User: The target is a phenylacetic acid degradation protein from Rhodobacterales: MPTPISTAKRAQIEQSFAAQTMMTTMQAQINELAQGHCVLQCPIVESLRQQHGFGHAALTFALGDVAAGYACLSMIEDGMEVLTAEMKINLLSPCTGGPLRAVGKVVKAGRRLMITQAEVFAHQDGKEVLIALLQGTMVPVPGD
The starting design is a 69-residue minibinder: SNEQERILKAFFAIEKKYEISFEPKNDDGPVSITLRQDLDGKYVILTRIYKDDDGNIVTETYRYDYKDH

Computed backbone of the complex, before any changes:
């Protein structure tokens, strides 16, 4: 079982999430929050589909990156944000059907760098399918 | 902040500018994309590794400057 976060940290993250217009655009939702762990879900909204109707790779990347980012925020001091210094995605399969689910995790929490992983799942023929793997380096910075 | 919006715009802008698609092809296996972001907020670098129609492994790198679109 992932380690729980405090009620205060959860409220902070949920407020940050609700304030991001991109999360509204993606119709994203937080499914799970724990220390170093975040699960997000979103549909494939029409504006983020590629020309053949599948979810765009940018949507898959964004959902995974944000899941990793909130996994980081769950472990750092209030008033801090994280920036993505580097994020690699391996796109394994087309994003054929929604909803998408991203599982973000902190692998190592250093003072200046945090190392993350994420997995993104889509739905195909009524089953969840792993469509992407992400690994990233995140940098904690003071918030605005 | 709007970091996630900037990153999303970079993907779309690069696809439009260079007339490419970041999407994996079903029968050619996975596509690797690495994003490196300038931490001062000036630009992002995307590197794509994929298999082309001739079967060659191709590495391509793209720069997107946030202020220029």
């Amino acid at each position: 079982m992932p380690t729980p976060i405090s009620t205060a940290k959860r409220a902070q993250i949920e407020q940050s999430f609700a304030a991001q217009t991109m999360m509204t655009t993606m119709q994203a939702q937080i499914n799970e929050l724990a220390q170093g762990h975040c699960v997000l879900q979103c549909p494939i909204v029409e504006s983020l589909r590629q020309q053949h109707g599948f979810g765009h790779a940018a949507l898959t990347f964004a959902l995974g990156d944000v899941a990793a980012g909130y996994a980081c925020l769950s472990m750092i001091e209030d008033g801090m944000e994280v920036l993505t210094a580097e994020m690699k995605i391996n796109l394994l399969s087309p994003c054929t059907g929604g909803p998408l689910r991203a599982v973000g995790k902190v692998v190592k929490a250093g003072r200046r760098l945090m190392i993350t992983q994420a997995e993104v799942f889509a739905h195909q023929d009524g089953k969840e399918v792993l469509i992407a793997l992400l690994q990233g380096t995140m940098v904690p910075v003071p918030g605005d | 902040s709007n970091e996630q919006e900037r990153i999303l715009k970079a993907f779309f802008a690069i696809e439009k500018k260079y007339e490419i698609s970041f999407e994996p092809k079903n029968d050619d296996g996975p596509v690797s994309i690495t994003l490196r972001q300038d931490l001062d907020g000036k630009y992002v670098i995307l590197t794509r590794i994929y298999k082309d129609d001739d079967g060659n492994i191709v590495t391509e790198t793209y720069r997107y400057d946030y202020k220029d679109h």
What does its site look like?

Advisor: The binder's first helix lies against a largely nonpolar patch around target M22, A58 and F61. Its first strand pairs with a target strand through backbone hydrogen bonds to A85, M87, I89 and L91. These structures and all the binding effects, however plausible, are predictions rather than measurements.

User: Characterise the effect of E5F with P24Y on binding.

Advisor: Very unfavourable: predicted binding suffers greatly. In the binder, helix residue E5 hydrogen-bonds to target T21 and touches M22, while loop residue P24 rests on target L91 and S93. The variant cannot be placed reliably, so no new contacts explain the loss. The starting design remains the template, the best design so far, on which each variant is built.

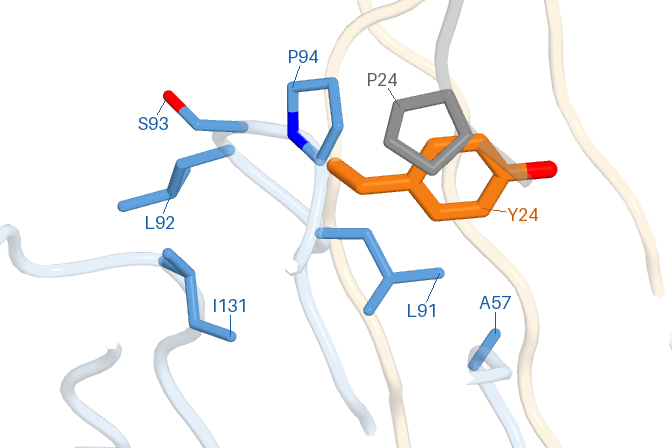
P24Y overlaid on the earlier design's pose near target L91, S93 and P94, with the old side chain gray, the new one orange and target residues blue. Here and below, any dashes link polar atoms that lie close in one sampled model; some don't hold up in repeat predictions, and the text doesn't count them.

User: Suppose F11R and E23H were present. Would this become a poorer binder?

Advisor: Yes, a far poorer one is predicted. Binder R11 still meets target A58 and F61, but brings a charge to a nonpolar surface, which is probably costly. In the binder's loop, H23 reaches target Q50 and F54 but loses E23's hydrogen bond to the target A57 backbone. Either substitution could be responsible.

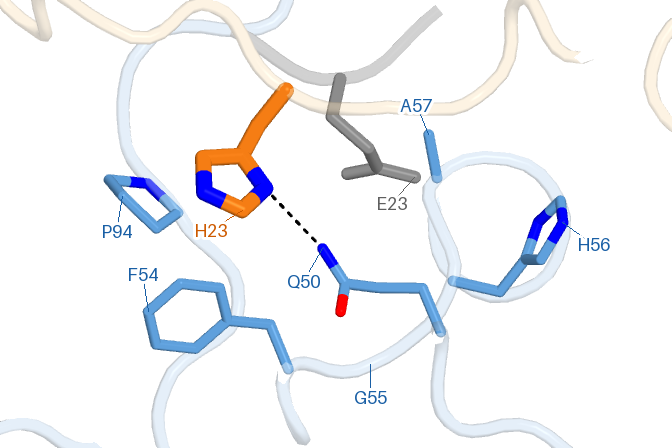
E23H with target Q50, F54, H56 and A57.

User: Could you check whether F22G with T34I gives the target a stronger partner than the template?

Advisor: Yes, a stronger partner is predicted, and it becomes the template. On the binder's strand, T34 touches target E86, whereas I34 also reaches K88, plausibly against the hydrocarbon parts of those side chains. Binder loop position 22 only grazes the target before and after, though glycine may let the loop settle differently. The two contributions cannot be separated.

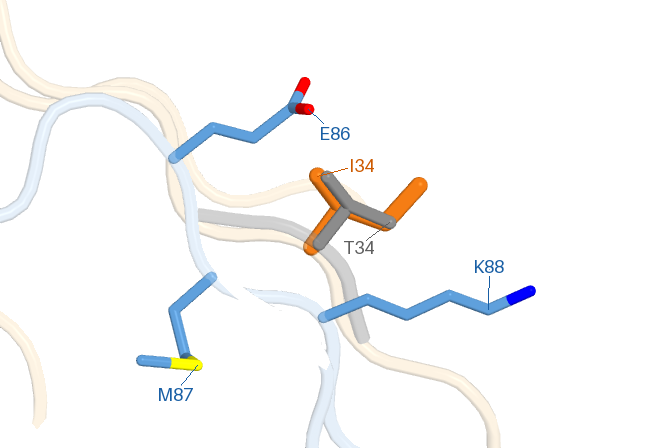
T34I with target E86, M87 and K88.

User: Assuming a variant with F12L and I33W were built, would it beat the template?

Advisor: Probably not; it is predicted to fall short. Binder F12, on the helix, nestles among target M22, L48, A58 and L59. Leucine reaches only target H56 and A58, suggesting that it underfills the hollow. On the binder's strand, W33 keeps the backbone bond to target I89 but loses contact with L91, which may also matter.

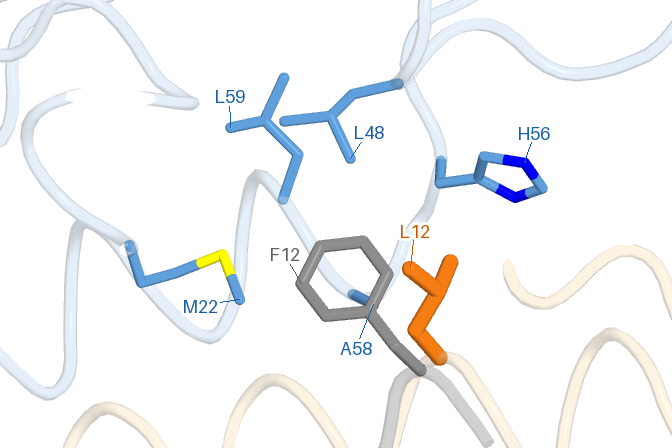
F12L with target M22, L48, H56, A58 and L59.

User: What's the verdict on F12Y with L39R?

Advisor: Unfavourable, with much weaker predicted binding. Of the target residues around binder F12, tyrosine retains only A58, perhaps because its hydroxyl fits poorly in a nonpolar hollow. Binder loop residue L39 lies against target A85 and V139, whereas arginine finds no lasting contact.

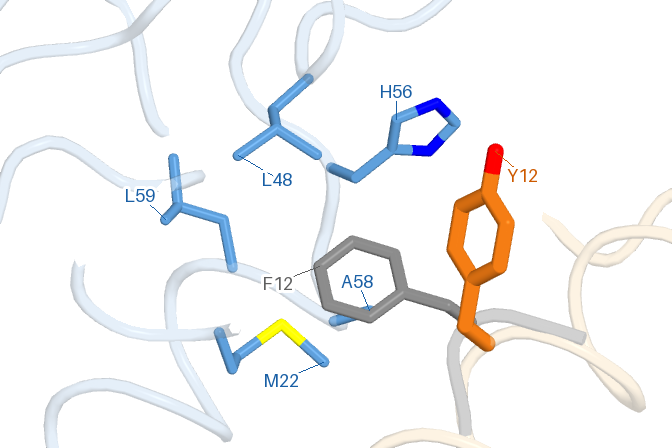
F12Y with target M22, L48, A58 and L59.

User: Is F12V with L35N expected to enhance or reduce affinity?

Advisor: It is expected to reduce it sharply. The small V12 of the binder only brushes target A58. Binder N35 keeps L35's backbone bond to target M87 and its contact with F61, but sets a polar amide against that ring. Both substitutions plausibly weaken hydrophobic packing.

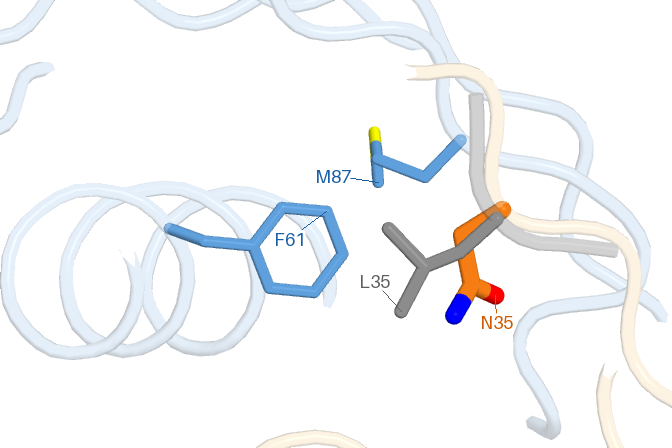
L35N with target F61 and M87.

User: How would you characterise S1H with E5Q?

Advisor: Neutral: predicted binding is essentially unaltered, and the template stays. Binder H1 still hydrogen-bonds to target E81, using its backbone. Binder Q5 keeps its hold on target M22 but loses Q20 and T21, suggesting that glutamate's charge is dispensable here.

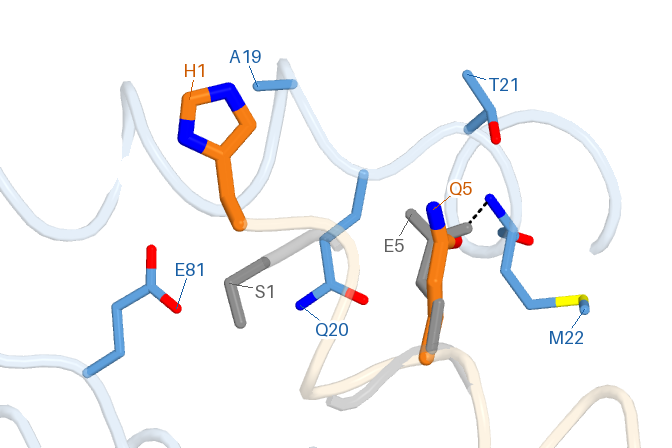
E5Q and S1H with target Q20, T21, M22 and E81.

User: Suppose the binder carried F11L and S32P. Would it be poorer?

Advisor: Yes, far poorer in the prediction. Binder F11 spans target A57, A58 and F61, while leucine reaches only F61. Binder P32 loses serine's hydrogen bond to target N90, and proline's constrained backbone may also distort the pairing strand.

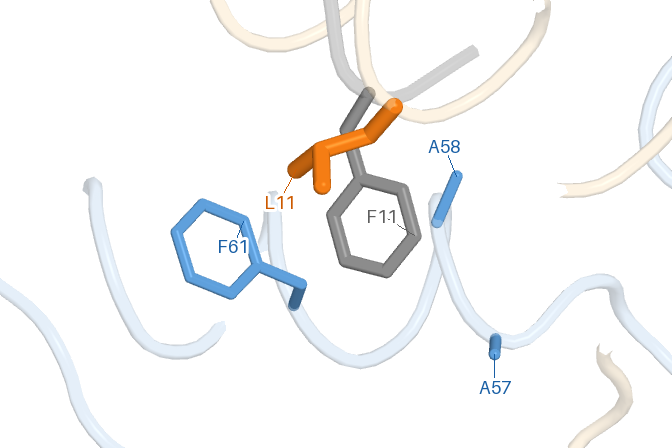
F11L with target A57, A58 and F61.

User: Does G22T with Q37L give the target a stronger partner?

Advisor: No, a weaker one is predicted. On the binder's strand, L37 preserves backbone pairing with target A85 and touches T84, but cannot make glutamine's side-chain hydrogen bond to the T84 backbone. Binder T22, like glycine, hardly meets the target. Elsewhere, binder E3 gains hydrogen bonds to target T84 but approaches the like-charged D65, another possible cost.

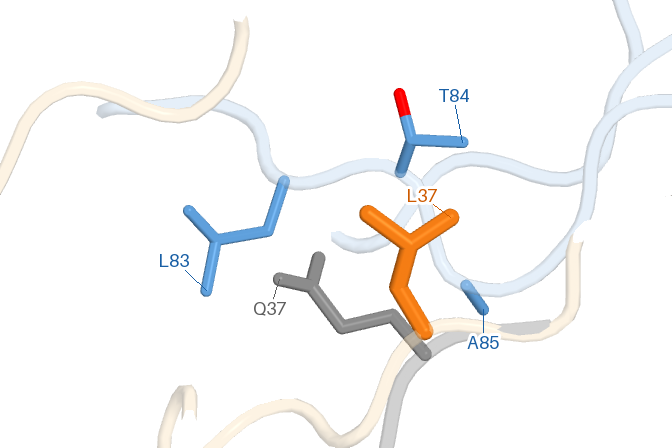
Q37L with target L83, T84 and A85.

User: If a variant with L35V and L39A were built, would it beat the template?

Advisor: Probably not; they are predicted to be about even, so the template stays. Binder V35 remains nonpolar against target F61 and keeps the backbone bond to M87. Binder A39 gives up leucine's contacts with target A85 and V139, which suggests that those contribute little.

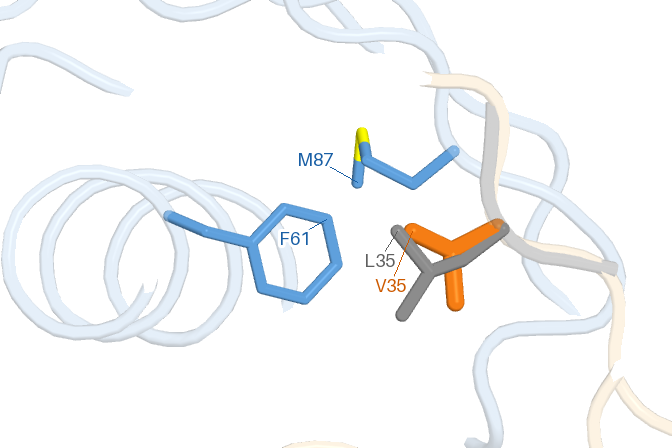
L35V with target F61 and M87.

User: What's the verdict on S21D with S32T?

Advisor: Favourable: predicted binding improves, and this becomes the template. In the binder's loop, S21 only skims target Q50, whereas aspartate hydrogen-bonds to it. Binder T32 keeps serine's hydrogen bond to target N90 and adds contact with K88. Threonine's branched side chain also generally suits strands, though either substitution may supply the gain.

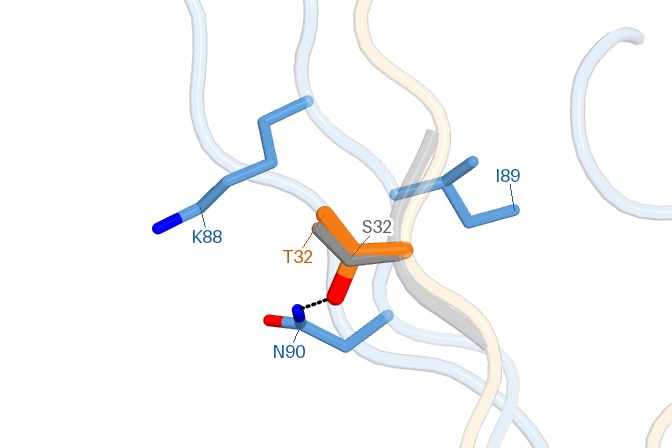
S32T with target K88, I89 and N90.

User: Is E5R with L35Y expected to be affinity-enhancing or affinity-reducing?

Advisor: It is expected to be strongly reducing. Binder R5 hydrogen-bonds to target T21 but loses E5's hold on M22. Binder Y35 retains target F61 and M87 and adds T84, yet binder F12 loses target M22 and L48. The bulky tyrosine may be displacing the helix, although arginine could contribute too.

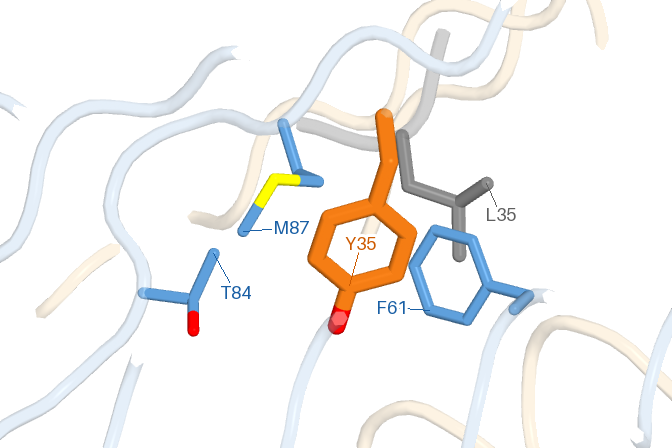
L35Y with target F61, T84 and M87.

User: Characterise the effect of K9Q with G29R.

Advisor: Unfavourable: modelled binding suffers. On the binder's helix, K9 leans on target M22, which glutamine scarcely reaches here. Binder loop residue G29 has no stable contact, while arginine lies along target L92, S93 and P94. However, binder E15 and E23 lose hydrogen bonds to the target backbone around A57, so the new contacts may come at the expense of more useful ones.

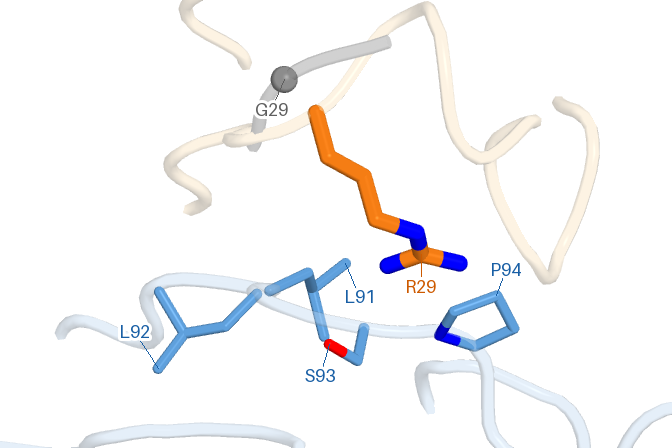
G29R with target L92, S93 and P94.

User: Suppose E5N and L35E were present. Would binding be poorer?

Advisor: Yes, it is predicted to be far poorer. The shorter N5 of the binder loses glutamate's hydrogen bonds to the backbone of target T21 and M22. Binder E35 keeps its backbone bond to target M87 but places a negative charge against F61, probably a costly setting for a group that prefers water.

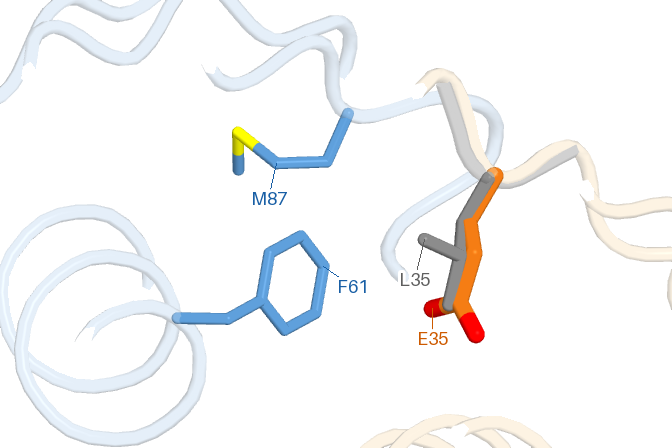
L35E with target F61 and M87.

User: Would E3P with D68K give the target a stronger partner?

Advisor: No, an equivalent one is predicted, and the template stays. Binder P3 sits closer against target E81 and L83 than glutamate does, and proline is often tolerated at the start of a helix. Binder S1 loses its hydrogen bond to target E81, possibly offsetting that. Binder loop position 68 makes no persistent target contact either way.

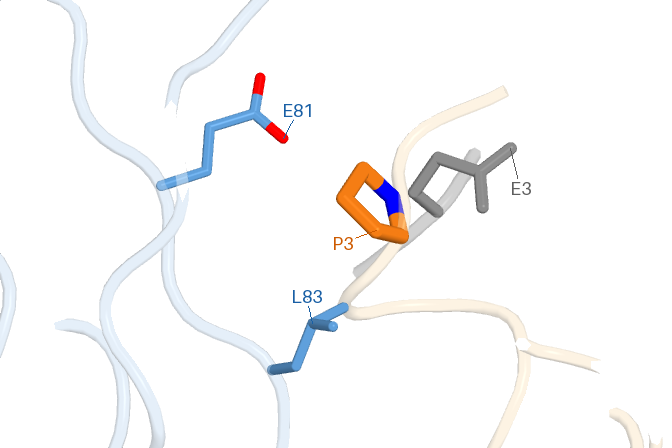
E3P with target E81 and L83.

User: Assuming a variant with I7F and K9Q were built, would it beat the template?

Advisor: Probably not; they are modelled as about even, so the template stays. On the binder's helix, F7 keeps isoleucine's contact with target T84 and adds F61. Binder Q9 still touches target M22 this time. That hints that G29R causes the loss in the earlier pairing, though I7F could be masking a cost of K9Q.

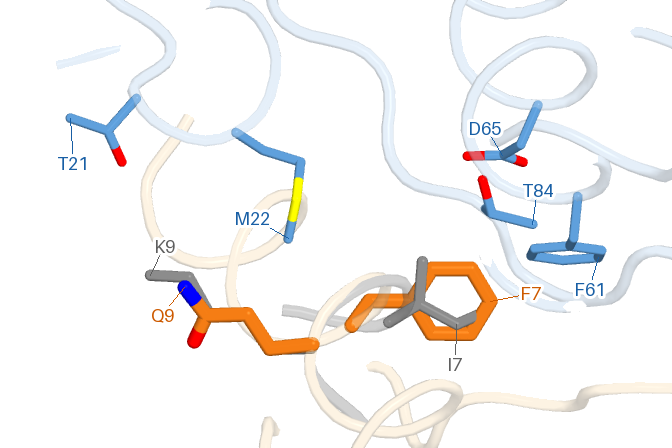
I7F and K9Q with target M22, F61 and T84.

User: Which design is best overall?

Advisor: The one carrying S21D, F22G, S32T and T34I, which has a confidently modelled interface and is predicted to bind far better than the start: SNEQERILKAFFAIEKKYEIDGEPKNDDGPVTIILRQDLDGKYVILTRIYKDDDGNIVTETYRYDYKDH

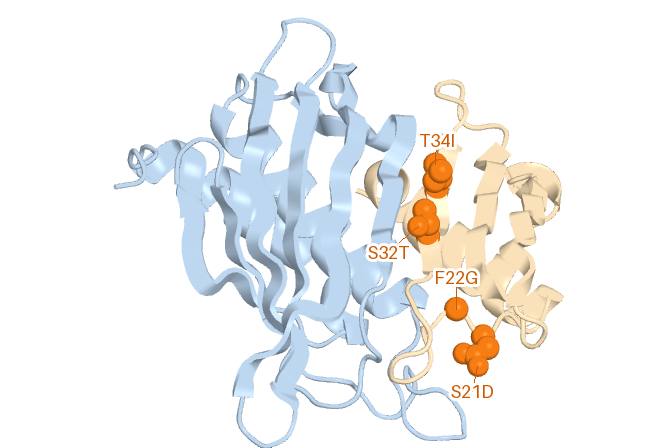
The whole final complex, with the target pale blue, the binder pale orange and the side chains that differ from the start as orange spheres.

User: What does this target want from a binder?

Advisor: Because the substitutions come in pairs, preferences at single positions are inferences. On the binder's helix, the predictions favour phenylalanine at 11 and 12, covering the nonpolar patch around target M22, A58 and F61, and glutamate or glutamine at 5 to reach the target M22 backbone.

On the binder's strand, they favour intact backbone pairing at 31, 33, 35 and 37, with leucine or valine at 35 against target F61 and glutamine at 37 bonding to target T84. Threonine at 32 and isoleucine at 34 both reach target K88. In the binder's loop, they favour aspartate at 21 for target Q50, with glycine at 22.

They disfavour smaller or more polar replacements for binder F11 and F12, polar or bulky side chains at 35, and proline in the pairing strand. Extra contacts at the edge of the site are no guarantee of better predicted binding, especially when existing hydrogen bonds are lost.